# Side-chain swaps in a nanobody modelled against a Bacillaceae lipoprotein

The target was the small peptidoglycan-associated lipoprotein from Bacillaceae.

Target sequence: MKSFRFLLLASFMILTVSCSKTKAADDLMLDSSQKQVIFFTDESDYQNEAPYYDAIIELKKEFPDEMKKMKVITAAKAKKYYSTFELKGCPAILVLHQNRITAKVNGDASKDKIIEPLSKALRTGT

Starting nanobody, numbered sequentially along the chain: EVQLQASGGGFVQPGGSLRLSCAASGSISSLIYVGWFRQAPGKEREFVSAIRMSSSGTSYYADSVKGRFTISRDNSKNTVYLQMNSLRAEDTATYYCAPLVFPGSASGYSYWGQGTQVTVSS

Predicted structure:
Amino acid sequence: MKSFRFLLLASFMILTVSCSKTKAADDLMLDSSQKQVIFFTDESDYQNEAPYYDAIIELKKEFPDEMKKMKVITAAKAKKYYSTFELKGCPAILVLHQNRITAKVNGDASKDKIIEPLSKALRTGT
Amino acid sequence: EVQLQASGGGFVQPGGSLRLSCAASGSISSLIYVGWFRQAPGKEREFVSAIRMSSSGTSYYADSVKGRFTISRDNSKNTVYLQMNSLRAEDTATYYCAPLVFPGSASGYSYWGQGTQVTVSS
């Protein structure tokens, strides 16, 4: 039965809105019961992102379990999240918990200006 | 931590209107979206509407409620509203509000609270 496959866009409308919506959930796969660190990075610009990498090294020492689960989103994929998280671009790092942003650093920042808010967010709600 | 509490439900005849409130205690700066969901007896909870909590205020609606429901917010009162017009029997459900990262889904969220009952019947 091919009439159920309305090829809208000459591609039959059966490829519904629901198909496009599932890709966002799959890409990020959030578990709101857990604290989730997300790092948005442009691999081609490592030198300008050095304070973030230094901060991550330090955070792994204090919060090894949380940082082991950190999601890394590269520049090509990061663009689709800029509006959601109100990011100006890479670099950025944030913490999500219970579907809320509990820490966010975006752009130029020193190592300590990254560690301070992330440590607070990762420590809160023991 | 921000808590969300739904209220404003009641009994209404078909074609009537109700306005639901979702009050947030504490700072709303951590919220990305606030969404409304509903659950009828024996059915799974379903998405109704969501609003962006930033200055953009972008709103999303399930197809079943588009044109009848309007989501809005009043940040001075830390409250999100769902104006429900042209109510139908199939809108009968317990309504809940929850924080969302993405509109349409509260995947993994578990702190739904009691919600508020909306009953549409003649």

All structures and binding changes described here were predicted by computation rather than measured.

## 1. Positions 102 and 111

For the binder swaps phenylalanine 102 to valine and tyrosine 111 to serine, the predicted binding verdict was strongly unfavorable. In the starting binder's CDR3 loop, Phe102 rested against target Leu28, Tyr81 and Thr84, and Tyr111 against target Gln98. The candidate could not be placed reliably on the target. Lost aromatic surface was a plausible cause, although the effects of the swaps could not be separated.

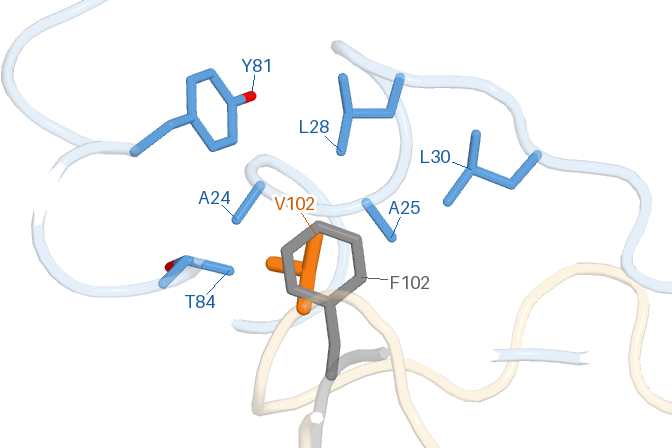
Phenylalanine 102 to valine, with the old side chain gray, the new one orange and target residues, including Leu28, Tyr81 and Thr84, blue. In every panel, a dashed line is a polar contact in that particular model; the text goes by what most predictions agree on, which may be fewer bonds.

## 2. Positions 99 and 108

The binder with proline 99 to serine and glycine 108 to asparagine was predicted to fall far short of the working design, still the starting sequence. Binder Pro99 had lain against target Asn99 and hydrogen-bonded to it through the backbone, while the backbone of binder Gly108 bonded to target Ser32. No dependable complex emerged. Proline restricts backbone shape and glycine frees it, so either replacement may have disturbed the loop.

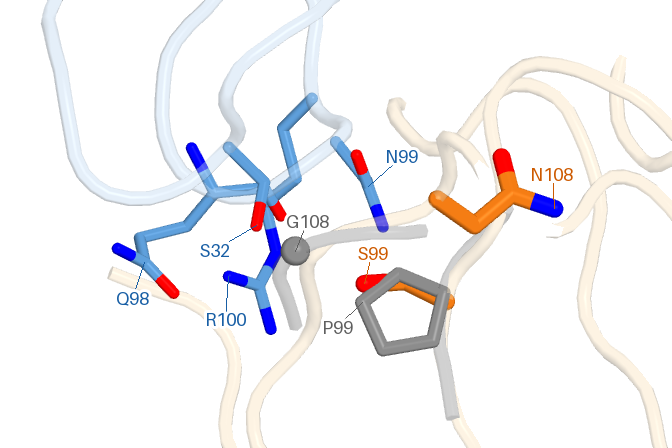
Proline 99 to serine and glycine 108 to asparagine, overlaid on the earlier pose near target Ser32 and Asn99.

## 3. Position 108

Computationally, the candidate carrying glycine 108 to glutamate bound much less favorably than the working design. Its position was too uncertain to show what became of the backbone bond to target Ser32. This isolated swap suggested that the turn had little tolerance for a long, charged side chain.

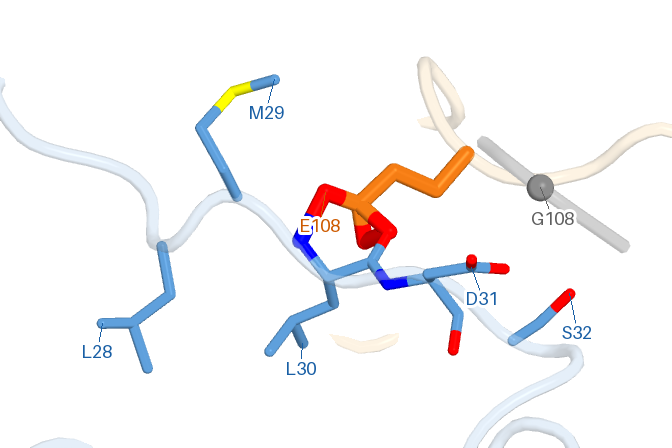
Glycine 108 to glutamate beside target Leu30, Asp31 and Ser32.

## 4. Positions 30 and 111

With serine 30 to valine and tyrosine 111 to histidine, the modelled verdict on binding was unfavorable. Binder Val30, in CDR1, preserved the serine's contact with target Arg100 and its backbone pairing with target Ile101. Binder His111 stayed against target Gln98 and added a hydrogen bond to it. However, binder Leu31 lost its contact with target Arg100, perhaps because the branched valine altered the neighboring backbone.

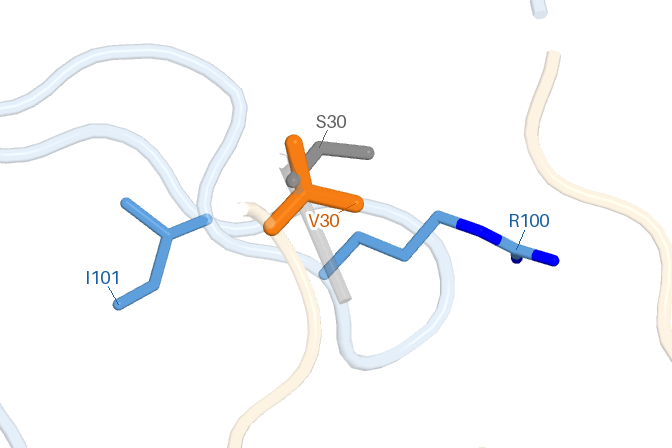
Serine 30 to valine beside target Arg100 and Ile101.

## 5. Position 100

The binder with leucine 100 to glycine underperformed the working design by a wide predicted margin. Binder Leu100 had only grazed target Asn99, so direct contacts did not explain why the candidate lacked a well-defined placement. The leucine may have supported CDR3 internally, or glycine may have made the loop too flexible.

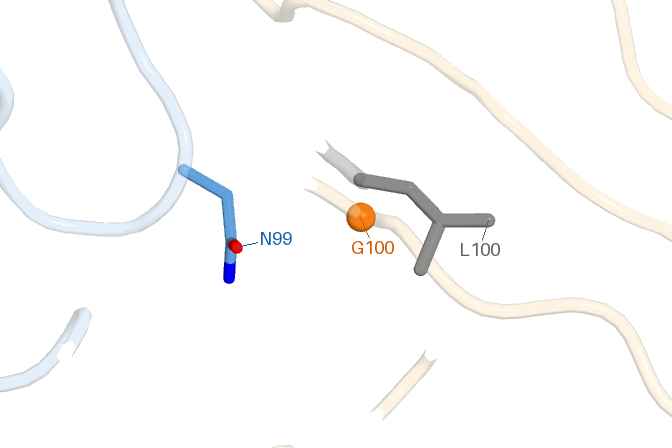
Leucine 100 to glycine near target Asn99.

## 6. Positions 30 and 111

In the calculations, the candidate carrying serine 30 to glycine and tyrosine 111 to glycine bound more favorably than the working design, and both swaps were kept. Binder Gly30 no longer leaned on target Arg100 but retained its backbone pairing with target Ile101, while binder Gly111 scarcely reached target Gln98.

New hydrogen bonds involving the backbone linked binder Ser29, Ser107 and Gly108 to target Arg100, Ser32 and Ser33, respectively, although binder Ser54 lost its bond to target Glu86. Removing side chains may have let the loops settle more comfortably, but neither swap could be credited alone.

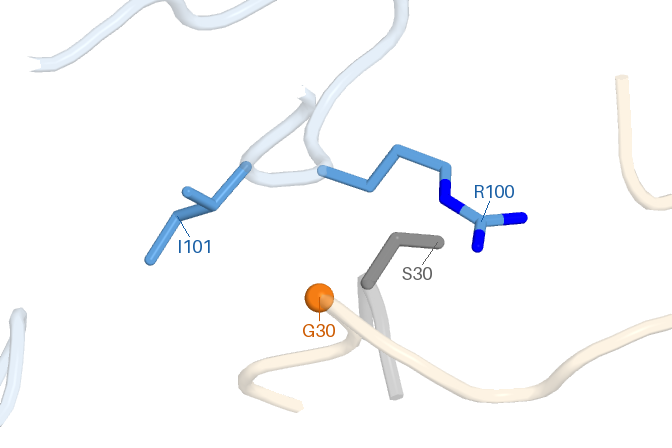
Serine 30 to glycine beside target Arg100 and Ile101.

## 7. Position 106

For alanine 106 to asparagine, the predicted binding verdict was favorable, and the swap joined the working design. Binder Ala106 had merely brushed target Ser32 and Asn99, whereas Asn106 made a backbone hydrogen bond to that asparagine. The pairing of binder Gly108 with target Ser33 disappeared. Asparagine is common in turns and may have favored a loop shape that presented the backbone to target Asn99.

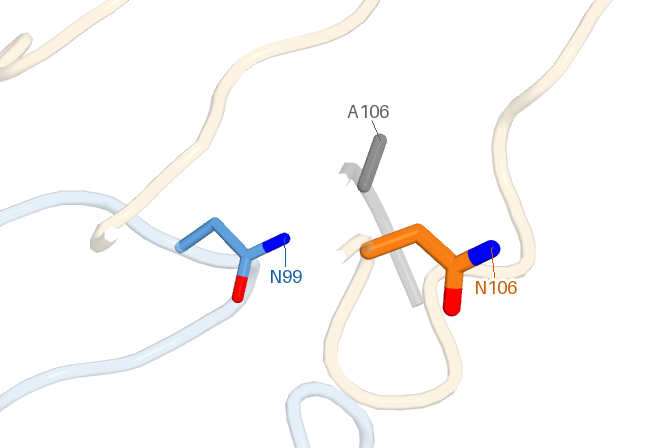
Alanine 106 to asparagine beside target Asn99.

## 8. Positions 32 and 102

The binder with isoleucine 32 to tyrosine and phenylalanine 102 to tryptophan was expected to bind far more weakly than the working design. Binder Ile32 had nestled against target Phe85 and Ile101, and binder Phe102 against target Asp26, Leu28, Tyr81 and Thr84. With both enlarged, no credible arrangement was found, possibly because these largely nonpolar contacts left little spare room.

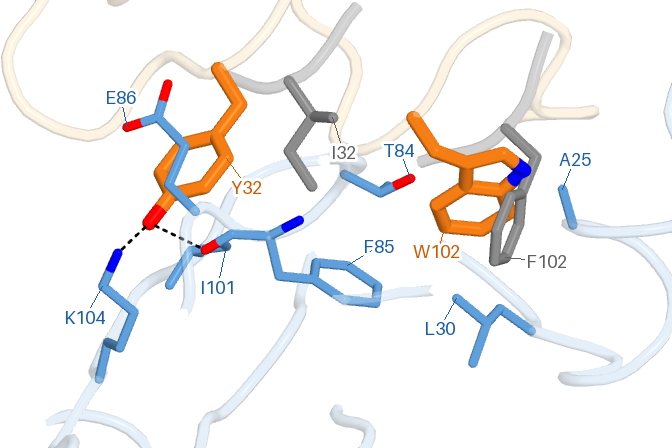
Isoleucine 32 to tyrosine and phenylalanine 102 to tryptophan near target Leu30, Thr84, Phe85 and Ile101.

## 9. Positions 30 and 100

As modelled, the candidate carrying glycine 30 to serine and leucine 100 to glycine bound much less favorably than the working design. Neither the backbone pairing of binder Gly30 with target Ile101 nor the faint contact of binder Leu100 with target Asn99 could be followed into the uncertain complex. The leucine swap was the likelier cause, since it had been damaging alone and the starting binder had accommodated Ser30.

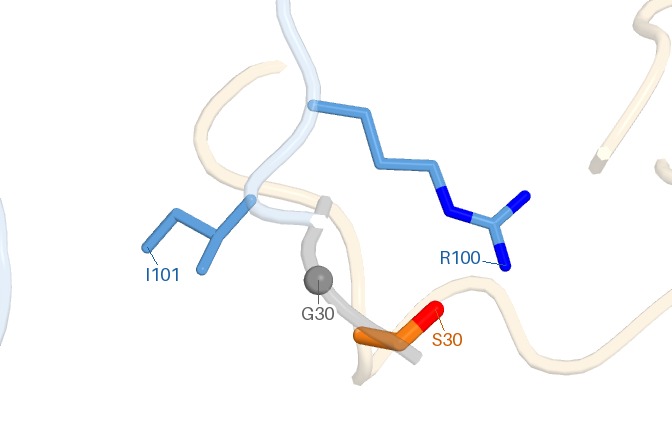
Glycine 30 to serine, overlaid on the earlier pose beside target Arg100 and Ile101.

## 10. Positions 27 and 32

With serine 27 to lysine and isoleucine 32 to valine, the computed verdict on binding was strongly unfavorable. The backbone of binder Ser27 had bonded to target Arg100, and binder Ile32 had met target Phe85 and Ile101. The candidate had no trustworthy orientation. Lysine may have brought positive charge too near the arginine, or the shorter valine may have underfilled the hydrophobic contact.

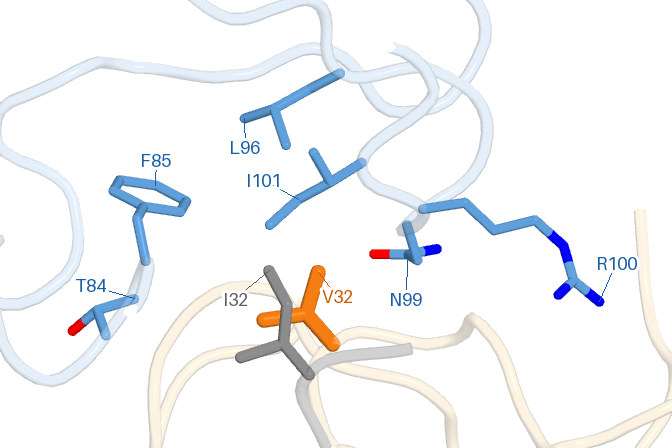
Isoleucine 32 to valine near target Thr84, Phe85 and Ile101.

## 11. Positions 102 and 110

The binder with phenylalanine 102 to glycine and serine 110 to glutamate trailed far behind the working design in predicted binding. Glycine removed the ring that had engaged the target around Leu28 and Tyr81, whereas binder Ser110 had only skimmed target Ser32 and Gln98. The new complex was poorly defined. Loss of the ring was the simpler explanation, though the added charge could have contributed.

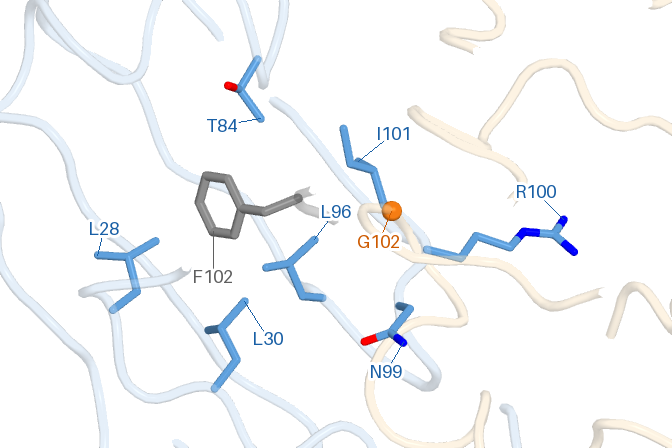
Phenylalanine 102 to glycine, overlaid on the earlier pose near target Leu28, Leu30 and Thr84.

## 12. Position 106

Computationally, the candidate carrying asparagine 106 to leucine bound less favorably than the working design. The backbone bond to target Asn99 gave way to a marginal contact, and new packing between binder Phe102 and target Ala25 did not compensate. Neither alanine nor leucine had formed that bond, which suggested that asparagine helped through its polarity or backbone preferences more than its size.

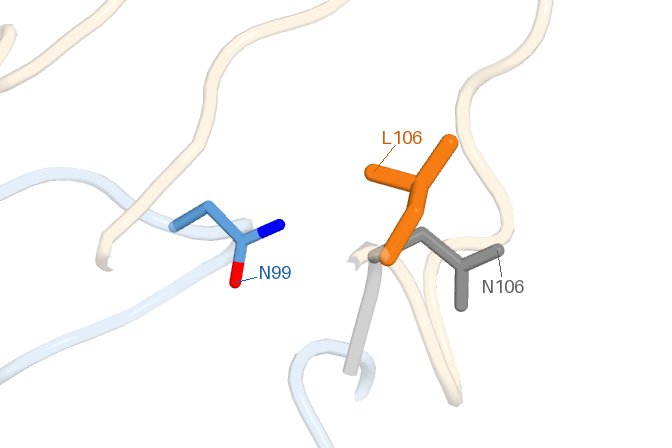
Asparagine 106 to leucine beside target Asn99.

## 13. Position 102

For phenylalanine 102 to tryptophan alone, the predicted binding verdict was strongly unfavorable. Binder Trp102 still met target Tyr81 and Thr84, but it exchanged target Asp26 and Leu28 for Ala24, and the binder shifted on the target. The larger ring system apparently could not occupy the phenylalanine's site in the same way, so being aromatic was not enough.

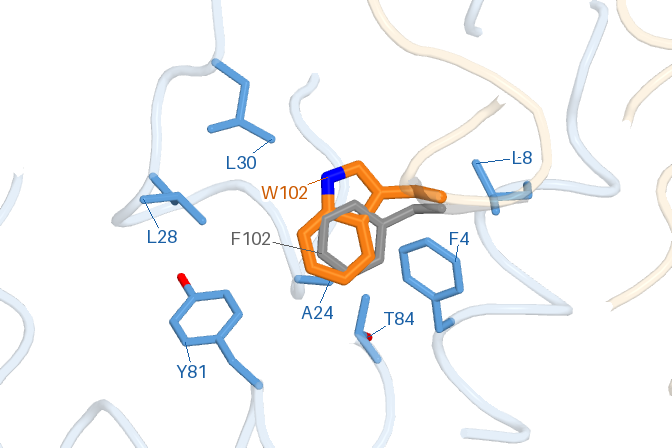
Phenylalanine 102 to tryptophan, with the old binder overlaid on the new pose near target Ala24, Leu28, Tyr81 and Thr84.

## 14. Position 107

The binder with serine 107 to asparagine roughly matched the working design in predicted binding, and the swap was not adopted. Binder Asn107 lacked the serine's hydrogen bond to target Asp26, but kept the packing against target Leu30 and the backbone bonding to target Ser32. The bond to the aspartate therefore appeared dispensable.

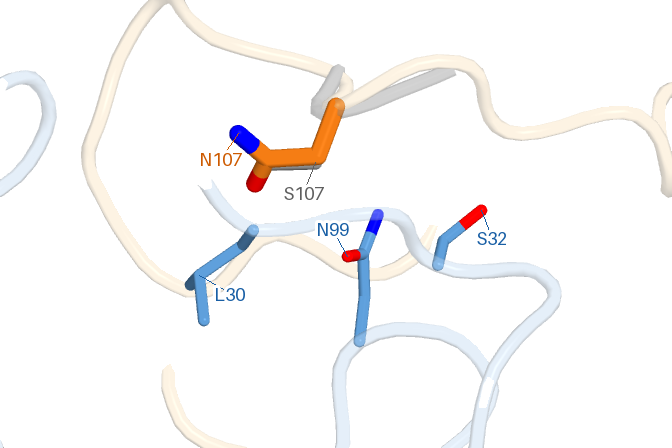
Serine 107 to asparagine, with the old binder overlaid on the new pose near target Leu30, Ser32 and Asn99.

## 15. Positions 52 and 101

In the calculations, the candidate carrying arginine 52 to lysine and valine 101 to lysine bound far less favorably than the working design. Binder Arg52, in CDR2, had bonded to the backbone of target Ser83 and Thr84, rested on that threonine and formed a salt bridge with target Glu86. Binder Val101 had sat among target Leu30, Phe85 and Asn99.

No convincing complex remained. Burying a charge in the valine's largely hydrophobic surroundings was probably costly, although lysine at position 52 also lacked arginine's hydrogen-bonding geometry.

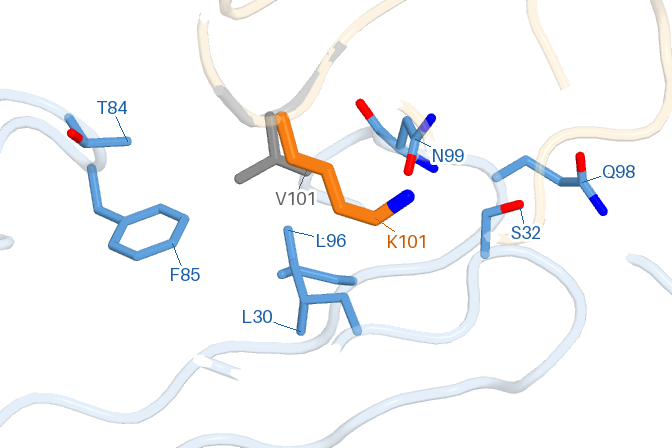
Valine 101 to lysine, overlaid on the earlier pose near target Leu30, Phe85, Leu96 and Asn99.

## 16. Position 32

With isoleucine 32 to tyrosine alone, the modelled verdict on binding was strongly unfavorable. The isoleucine had fitted against target Phe85 and Ile101, whereas the tyrosine variant could not be positioned with confidence, perhaps because its ring was too long or its hydroxyl too polar. Each swap in candidate 8 was thus damaging by itself.

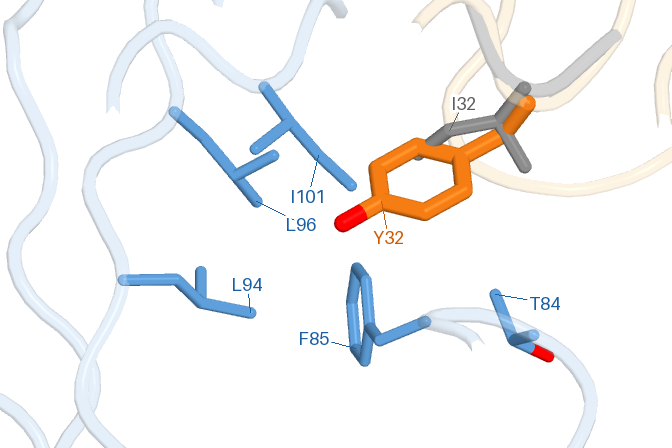
Isoleucine 32 to tyrosine, overlaid on the earlier pose near target Phe85, Leu96 and Ile101.

## 17. Positions 27 and 52

The binder with serine 27 to glycine and arginine 52 to phenylalanine was predicted to outbind the working design, and both swaps were carried forward. Binder Gly27 lost the backbone bond to target Arg100 and made no lasting contact. Binder Phe52 gave up the arginine's hydrogen bonds and salt bridge but stayed against target Thr84, while binder Phe102 gained contact with target Ala25.

Exposed polar interactions compete with water, so a ring against the threonine may have served better. A more flexible CDR1 could also have contributed, as neither swap was tested alone.

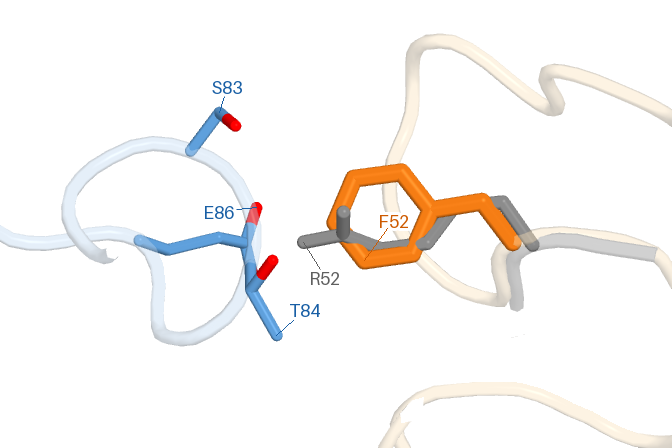
Arginine 52 to phenylalanine beside target Ser83, Thr84 and Glu86.

## 18. Positions 30 and 52

As modelled, the candidate carrying glycine 30 to methionine and phenylalanine 52 to threonine bound much less favorably than the working design. Binder Met30 kept the backbone pairing and added packing against target Ile101 and Thr102. Binder Pro99 also reached target Arg100, and the backbone of binder Gly108 bonded to target Ser33 and Gln98.

Against these gains, binder Thr52 made no persistent contact, and binder Phe102, Asn106 and Ser107 lost their interactions with target Thr84, Asn99 and Leu30, respectively. Those losses appeared to matter more, though either swap could have caused them.

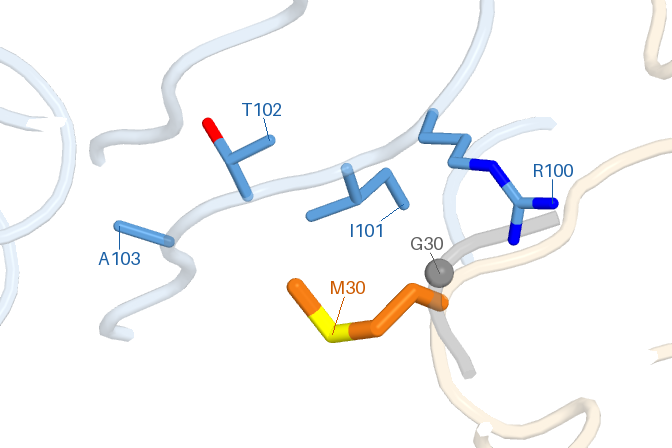
Glycine 30 to methionine beside target Arg100, Ile101 and Thr102.

## The final design and the target's preferences

The best design overall was candidate 17, predicted to bind far better than the starting nanobody. It carried serine 27 to glycine, serine 30 to glycine, arginine 52 to phenylalanine, alanine 106 to asparagine and tyrosine 111 to glycine.

Final sequence: EVQLQASGGGFVQPGGSLRLSCAASGGISGLIYVGWFRQAPGKEREFVSAIFMSSSGTSYYADSVKGRFTISRDNSKNTVYLQMNSLRAEDTATYYCAPLVFPGSNSGYSGWGQGTQVTVSS

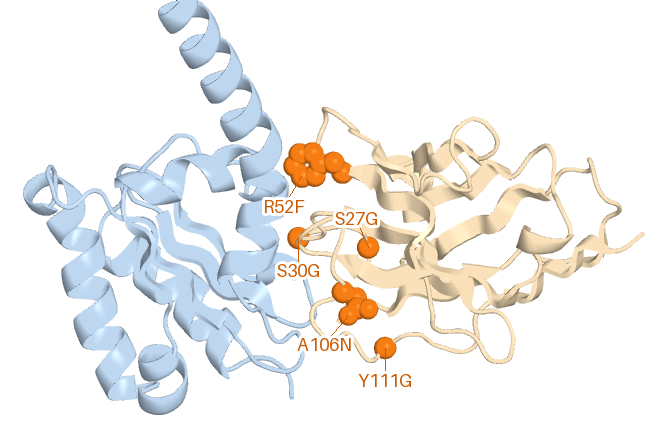
The final complex, with the target pale blue, the binder pale orange and side chains that differ from the start shown as orange spheres.

The predictions favored a closely fitted hydrophobic center. Binder Ile32 met target Thr84, Phe85 and Ile101; binder Val101 met target Leu30, Phe85, Leu96 and Asn99; and binder Phe102 spanned target Ala25, Leu28, Leu30, Tyr81 and Thr84. Beside them, binder Phe52 covered target Thr84 without needing a salt bridge.

Around this center, they favored backbone hydrogen bonds: from binder Gly30 to target Ile101, from binder Pro99 and Asn106 to target Asn99, and from binder Ser107, Gly108 and Tyr109 to target Ser32. Binder position 106 preferred asparagine, while position 107 accepted serine or asparagine. Glycine suited binder positions 27, 30 and 111, although that evidence came only from paired swaps.

The clearest binder swaps to avoid were tyrosine at 32, glycine at 100, tryptophan at 102, glutamate at 108 and, less severely, leucine at 106. With less certainty, the predictions for paired swaps also argued against shrinking binder Ile32 or Phe102, or placing a charge at binder position 101.